The target was the bacterial flagellar assembly factor FliW.

Target sequence: MNIITTRFGLIQASEMDLYQVPEGLLGFRSYTQYLHLPDPEVSGLSWLQSATAPDLAFAMVAPPLAISDYRIEIRAGDRAALELEDERAALIFVILNRGMGGGLTVNLQGPLVFNPVRRLGRQLVLTSSRYPVRYPLEAPAAASAPALVPAHSPLRATA

Starting minibinder sequence: MKSLIDQIEHRFEIITDFELGTPLIKAYRAKEKDGLDKLYEELMKKAKSKFMKKSLKKLYEYFKE

Backbone model:
């Protein structure tokens, strides 16, 4: 199938390449089909591209790129929804966005978890954790500047 | 020698902050085929990276089939 995207051009994919995210992402619940596009230049950076909305994509990173010792519990309900037999087989990413100061932040409270065997994905909400929604990608001593770009905005162009 | 964080920032900027494919897709969906060539050339002049130029070329070639 040919998937038209505003950022990646034309992507040729098979149905086996798609991830199903049956409950969608926060703020994007109706978008349930995605491609996982590992960045070809930066290991651990990935893009989650909607297979149906050309302008909808999320930048995401493997947690060690943002924070050491990131630990999450995949609860039984989430494990069942992901059809995970072994929690260690899950792929975990955190969504990357531009923060209010212009620097990059990651959402540690809302990780994306994937079962690569079943091609299922789910966004967790770690409500009882102390993890922030906007954690700076750089150390806290890094300078930040004011920005007018909204945090947590999806990566889209105007239609 | 860029740090890993600098590399991530660069990729994020060229892919997410400067999206040039939208005008080409809108022109294609509106069936404005006669204008695609001129629009494509204008967008290619604005593209600041080889990645964006490659992405635009893939869309343009598909739309011209």
């Amino acid at each position: 199938m040919n998937i038209i995207t505003t950022r990646f051009g034309l992507i040729q994919a098979s149905e086996m390449d798609l991830y199903q995210v049956p409950e969608g992402l926060l703020g994007f619940r109706s978008y349930t089909q995605y491609l996982h596009l590992p960045d070809p230049e930066v290991s651990g950076l990935s893009w989650l591209q909607s297979a149906t909305a050309p302008d909808l994509a999320f930048a995401m990173v493997a947690p060690p790129l943002a924070i050491s010792d990131y630990r999450i519990e995949i609860r039984a309900g989430d494990r069942a929804a992901l059809e995970l037999e072994d929690e260690r087989a899950a792929l975990i990413f955190v969504i990357l966005n531009r923060g209010m100061g212009g620097g990059l932040t990651v959402n540690l409270q809302g990780p994306l978890v994937f079962n690569p065997v079943r091609r299922l994905g789910r966004q967790l909400v770690l409500t009882s954790s102390r993890y922030p929604v906007r954690y700076p990608l750089e150390a806290p001593a890094a300078a930040s500047a004011p920005a007018l770009v909204p945090a947590h905005s999806p990566l889209r162009a105007t239609a | 020698m860029k740090s890993l964080i600098d590399q991530i920032e660069h990729r994020f900027e060229i892919i997410t902050d400067f999206e040039l494919g939208t005008p080409l897709i809108k022109a294609y969906r509106a069936k404005e085929k006669d204008g695609l060539d001129k629009l494509y050339e204008e967008l290619m002049k604005k593209a600041k990276s080889k990645f964006m130029k490659k992405s635009l070329k893939k869309l343009y070639e598909y739309f011209k089939e």

All structures and outcomes described here were computational predictions, and none was measured in the laboratory.

The first mutant carried F51A in binder helix 4, where phenylalanine had rested against target R7 and F8. It was predicted to lose affinity relative to the starting design, which remained the reference, or best design so far. Alanine made no lasting target contact, probably because it was too short.

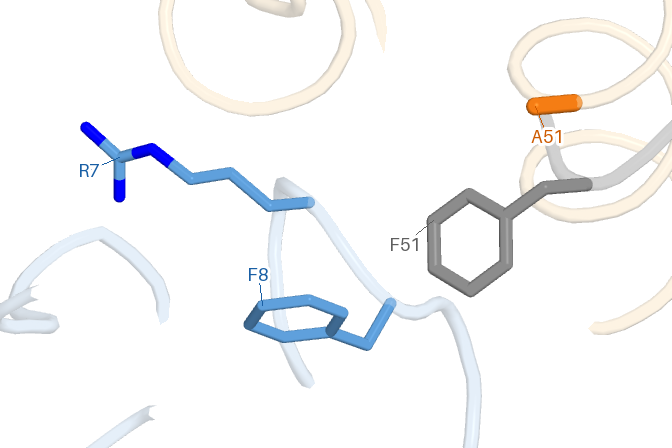
F51A beside target R7 and F8, with the old side chain gray, the new one orange and target residues blue. In every panel, a dashed line is a polar contact in that particular model; a bond that most other predictions lack is treated as absent in the text.

The next mutant combined E9R in helix 1 with K26Q and R29I in helix 2. Binder E9 had formed a salt bridge with target R98 and touched L104, while the other two only grazed the target. The mutant was modelled as less able to bind. The new arginine paired with target E138, and positions 26 and 29 made no steady contact. Placing a positive charge near target R98 may have hurt, although no substitution was isolated.

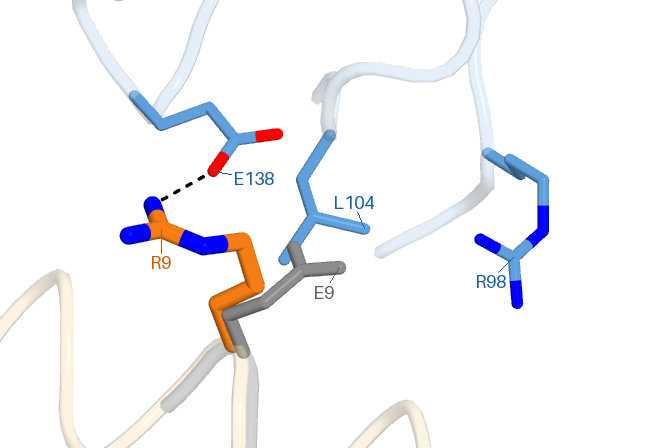
E9R with target R98, L104 and E138.

Y62M replaced a helix 4 tyrosine that lay against target N2, I4 and L10. The prediction flagged a possible large loss of affinity. The binder could not be placed reliably, so the cause was uncertain; flexible methionine may have been a poor replacement for a broad, rigid ring.

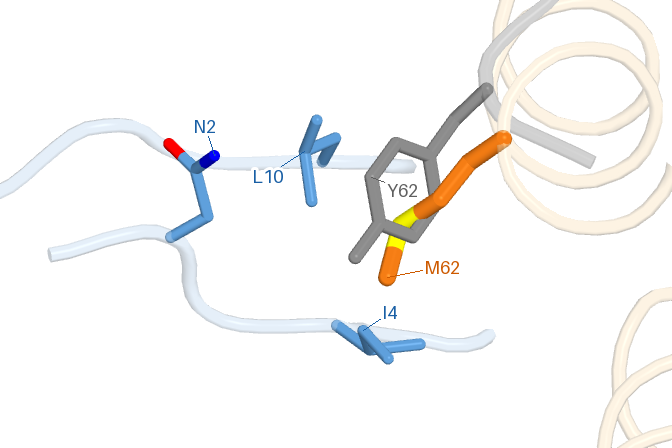
Y62M with target N2, I4 and L10.

F51Y added a hydroxyl to the ring beside target R7 and F8. This made for a worse predicted binder. Tyrosine hydrogen-bonded to the backbone of R7 but left F8, suggesting that the polar bond did not repay the lost aromatic packing.

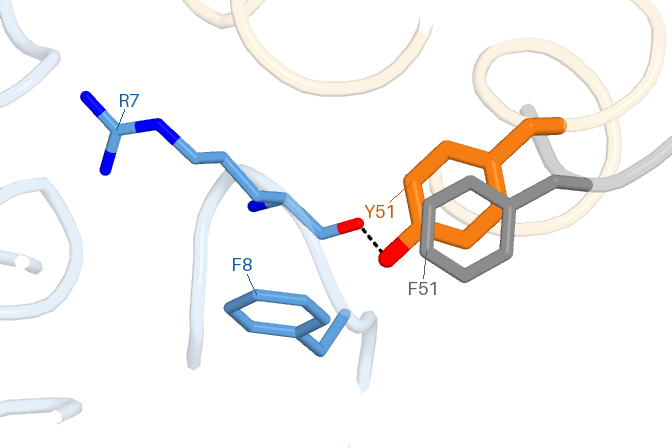
F51Y with target R7 and F8.

K58S shortened a helix 4 lysine that only brushed target L10. The mutant was predicted to gain affinity and became the reference. Serine hydrogen-bonded to the backbone of L10, and binder L59 gained contact with the same residue. The small side chain probably let the helix settle against the target strand.

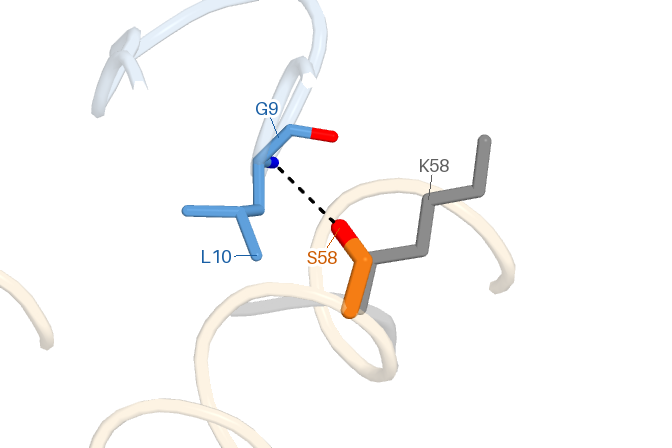
K58S with target G9 and L10.

L59V altered the neighbouring leucine, which covered target G9 and L10. It was expected to leave the binder less able to bind. Valine touched target I4 and G9 but not L10, so its shorter reach may have undone the packing just gained.

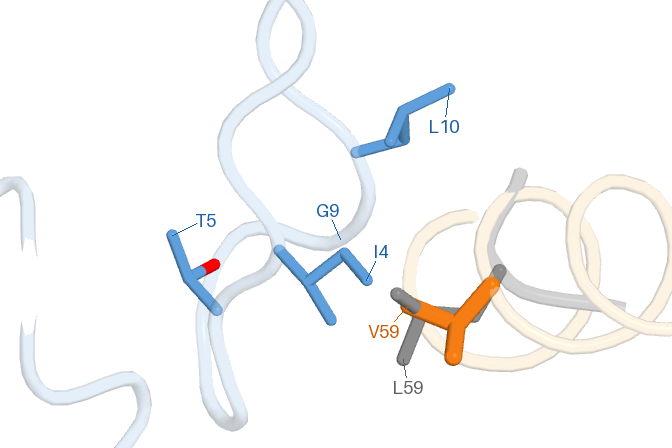
L59V with target I4, T5, G9 and L10.

T16N changed a helix 1 threonine resting on target W47. The prediction indicated little change in affinity, and threonine was retained. Asparagine kept that contact and added a hydrogen bond to target R7, which perhaps only offset the cost of shedding water.

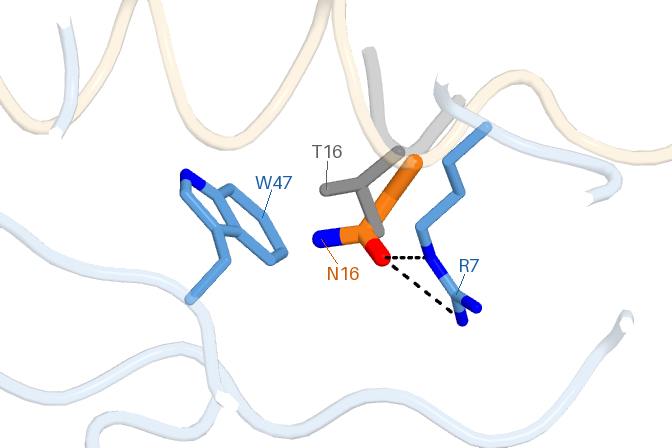
T16N with target R7 and W47.

R11P replaced a helix 1 arginine that formed salt bridges with target D39 and E41 and touched L45. The result was a far worse predicted binder. Proline made no steady contact, the binder shifted, and its I8 and F12 lost some packing. Lacking a backbone amide hydrogen, proline probably distorted the helix.

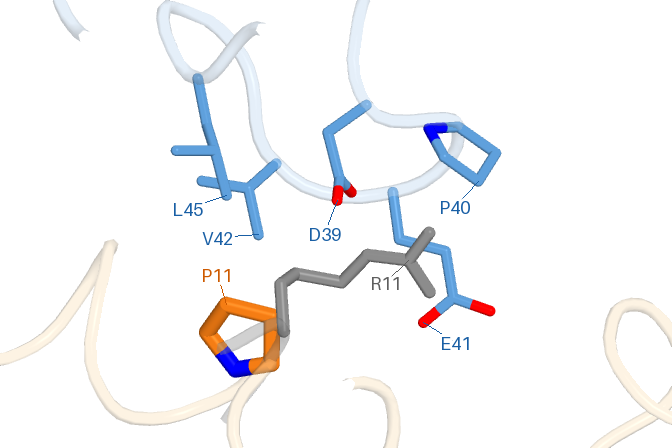
R11P with target D39, P40, E41, V42 and L45.

S58Q lengthened the side chain at the position bonded to the backbone of target L10. The mutant was predicted to lose affinity. The hydrogen bond survived, but binder L59 no longer reached L10, suggesting that serine's small size mattered beyond the bond itself.

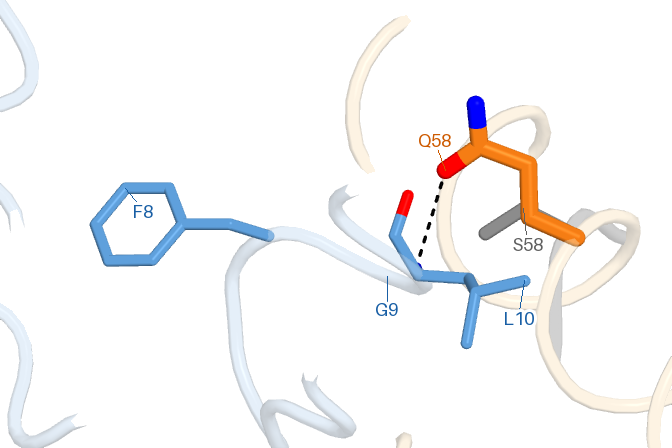
S58Q with target F8, G9 and L10.

S55F exchanged a helix 4 serine adjoining target F8 for phenylalanine. This binder was modelled as far less able to bind. No dependable arrangement of the complex emerged; a plausible explanation was that the ring had no room against the target loop.

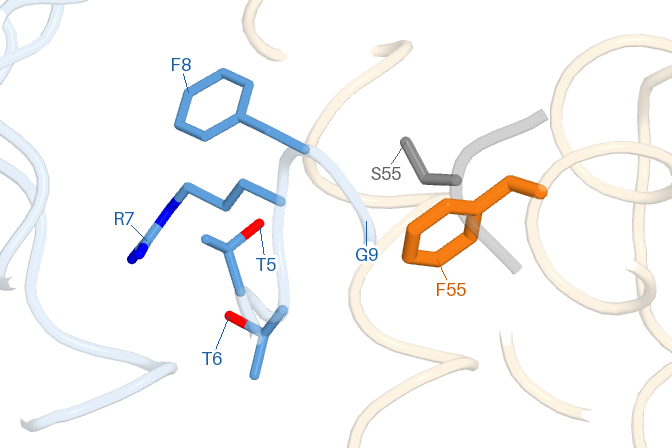
S55F with the target loop from T5 to G9.

R11Y, I25N and L59M were introduced together. Binder R11 had paired with target D39 and E41, I25 in helix 2 had touched target I4 and T6, and L59 had covered target G9 and L10. A possible large affinity loss was flagged in the prediction. Tyrosine traded the salt bridges for a hydrogen bond to D39, asparagine only skimmed the target, and methionine lost L10. Weaker nonpolar packing may have contributed, but the effects could not be separated.

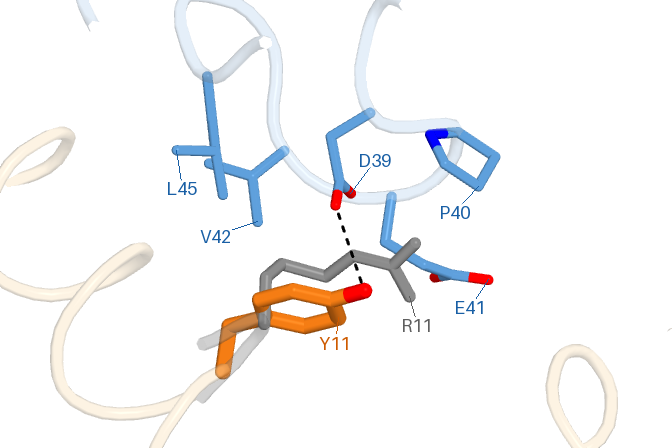
R11Y with target D39, P40, E41, V42 and L45.

I15Y replaced a helix 1 isoleucine lying among target R7, F8 and W47. It made for a better predicted binder and joined K58S in the reference. Tyrosine kept the same partners, and its ring probably suited their flat aromatic and guanidinium groups. Elsewhere, binder E13 gained a salt bridge with target R98 and binder F18 a backbone hydrogen bond to target T6, while binder F51 lost its packing against target R7 and F8.

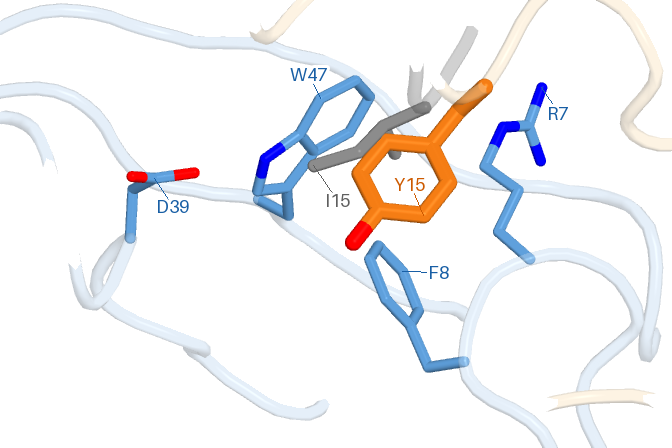
I15Y with target R7, F8, D39 and W47.

F12H, Y62F and F63A altered three aromatic residues. Binder F12 in helix 1 had contacted target A59, L96 and L104; in helix 4, Y62 had touched target N2 and L10, and F63 target I4. The mutant was predicted to lose much of its affinity. With no reliable placement, contacts could not identify the cause, though added polarity at 12, the missing hydroxyl at 62 and the missing ring at 63 were all candidates.

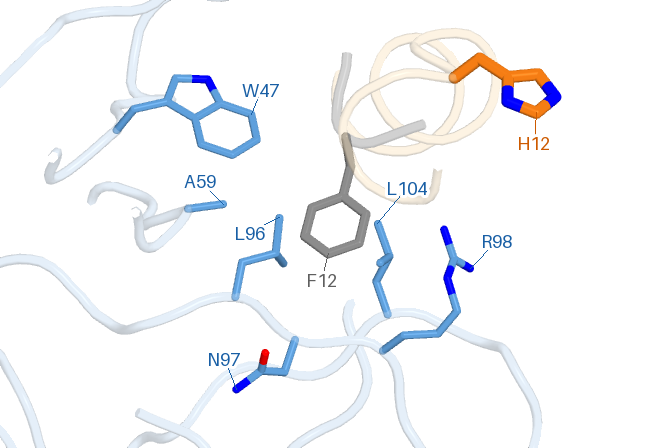
F12H, laid onto the earlier design's pose, with target W47, A59, L96, N97, R98 and L104.

G21P replaced a helix 2 glycine that had no steady target contact. It was expected to leave the binder better able to bind and was carried forward. Proline rested against target T6, binder S55 moved its hydrogen bond from the backbone of target R7 to that of T6, and binder I8 reached target L104. Proline is often tolerated near the start of a helix, and here it may have added both rigidity and contact surface.

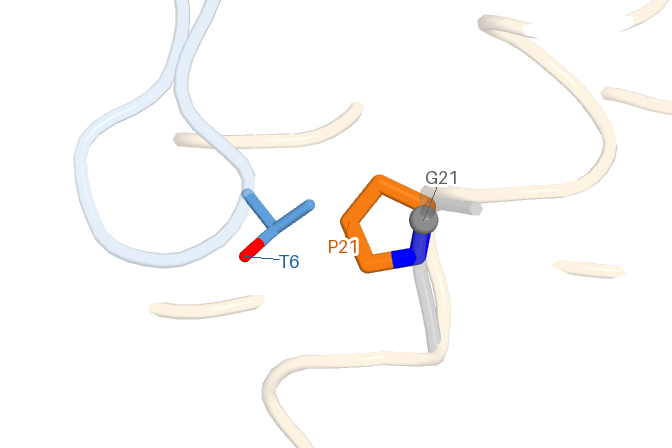
G21P with target T6.

I5V trimmed a helix 1 isoleucine touching target L137 and E138. The prediction suggested essentially unchanged affinity, and the reference stood. Valine kept both contacts, so the extra methyl group appeared dispensable.

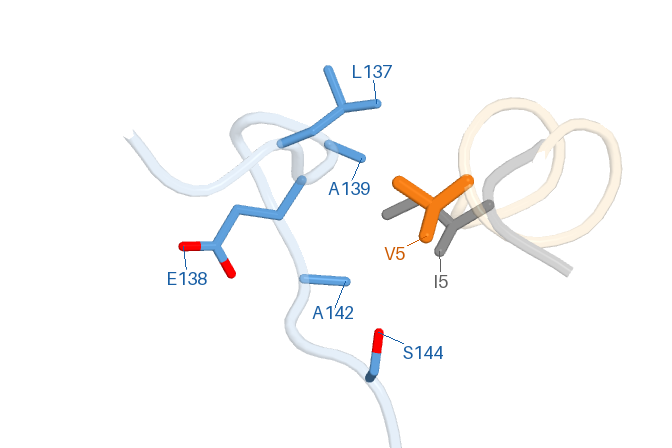
I5V with target L137, E138, A139, A142 and S144.

R11I put a nonpolar residue in place of the arginine that paired with target D39 and E41 and lay along V42 and L45. This made for an about equal predicted binder, and arginine was retained. Isoleucine contacted target V42, L45 and W47, and this hydrophobic packing apparently compensated for the salt bridges.

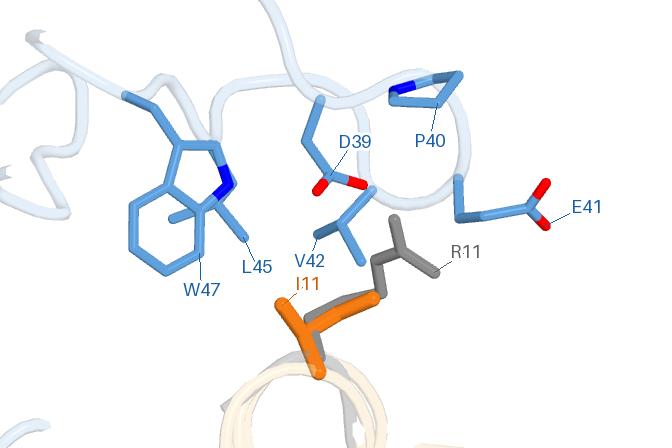
R11I with target D39, P40, E41, V42, L45 and W47.

I5V, F12L and F51A were then combined. Binder I5 had touched target L137 and E138, and F12 target A59, L96 and L104, whereas F51 by now only grazed target R7 and E41. The mutant was predicted to gain affinity, and all three substitutions entered the reference. Valine added target A139, leucine lay against target W47 and L104, and alanine just brushed target R7. No single substitution could be credited, as I5V alone had been neutral and F12L was never isolated. F51A probably cost less than before because the ring had already lost its packing.

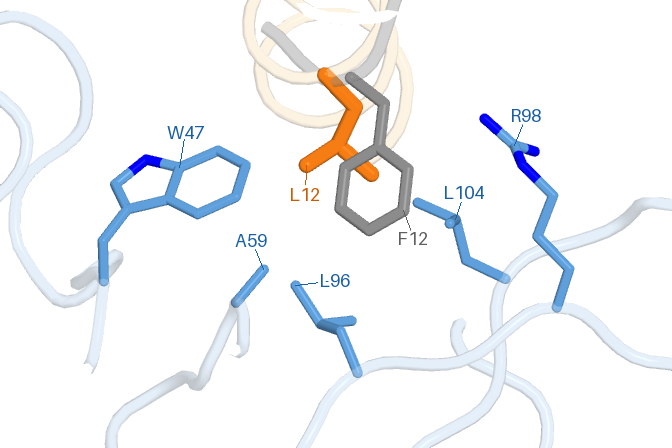
F12L with target W47, A59, L96, R98 and L104.

L59Y enlarged the leucine now seated against target I4, G9 and L10. The binder was modelled as far less able to bind. Tyrosine hydrogen-bonded to the backbone of target T5 and G9, but binder S55 and S58 lost their bonds to target T6 and L10, respectively. The bulky ring likely pushed helix 4 out of its close fit.

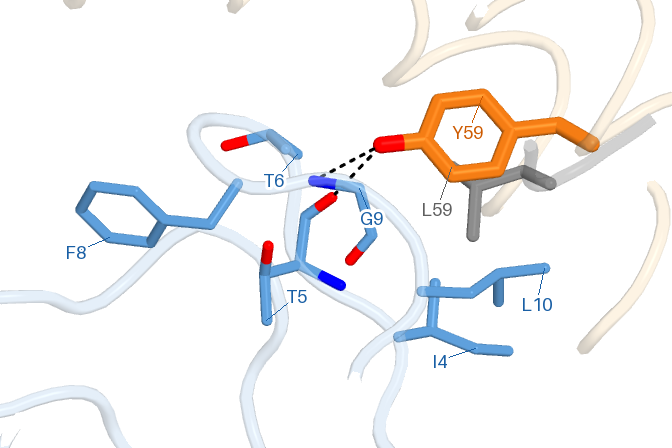
L59Y with target I4, T5, T6, F8, G9 and L10.

The best design overall carried I5V, F12L, I15Y, G21P, F51A and K58S. It was predicted to bind far better than the starting design, and its interface was modelled with confidence.

Final sequence: MKSLVDQIEHRLEIYTDFELPTPLIKAYRAKEKDGLDKLYEELMKKAKSKAMKKSLKSLYEYFKE

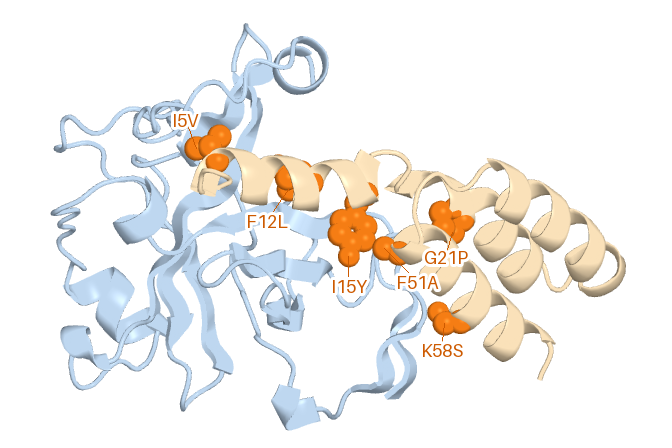
The final complex, with the target pale blue, the binder pale orange and side chains that differ from the start as orange spheres.

Taken together, the predictions favored a close fit between binder helix 4 and the target segment from N2 to L10. This called for small serines at binder positions 55 and 58 to bond with the target backbone, leucine at 59 to cover target I4, G9 and L10, and tyrosine at 62 against target N2 and L10. Helix 2 benefited from proline at 21 beside target T6. Nonpolar I25 and F63 of the binder covered target I4, although neither was varied alone.

On helix 1, the predictions favored tyrosine at 15 among target R7, F8 and W47. The best design also kept nonpolar residues at 4, 5, 8 and 12, and glutamate at 9 opposite target R98. Position 11 accepted either arginine for the target's acidic loop or isoleucine for the adjacent hydrophobic surface. The predictions argued against proline within helix 1, larger side chains at 55, 58 or 59, valine at 59 and methionine at 62, and against new hydrogen bonds gained at the expense of existing packing.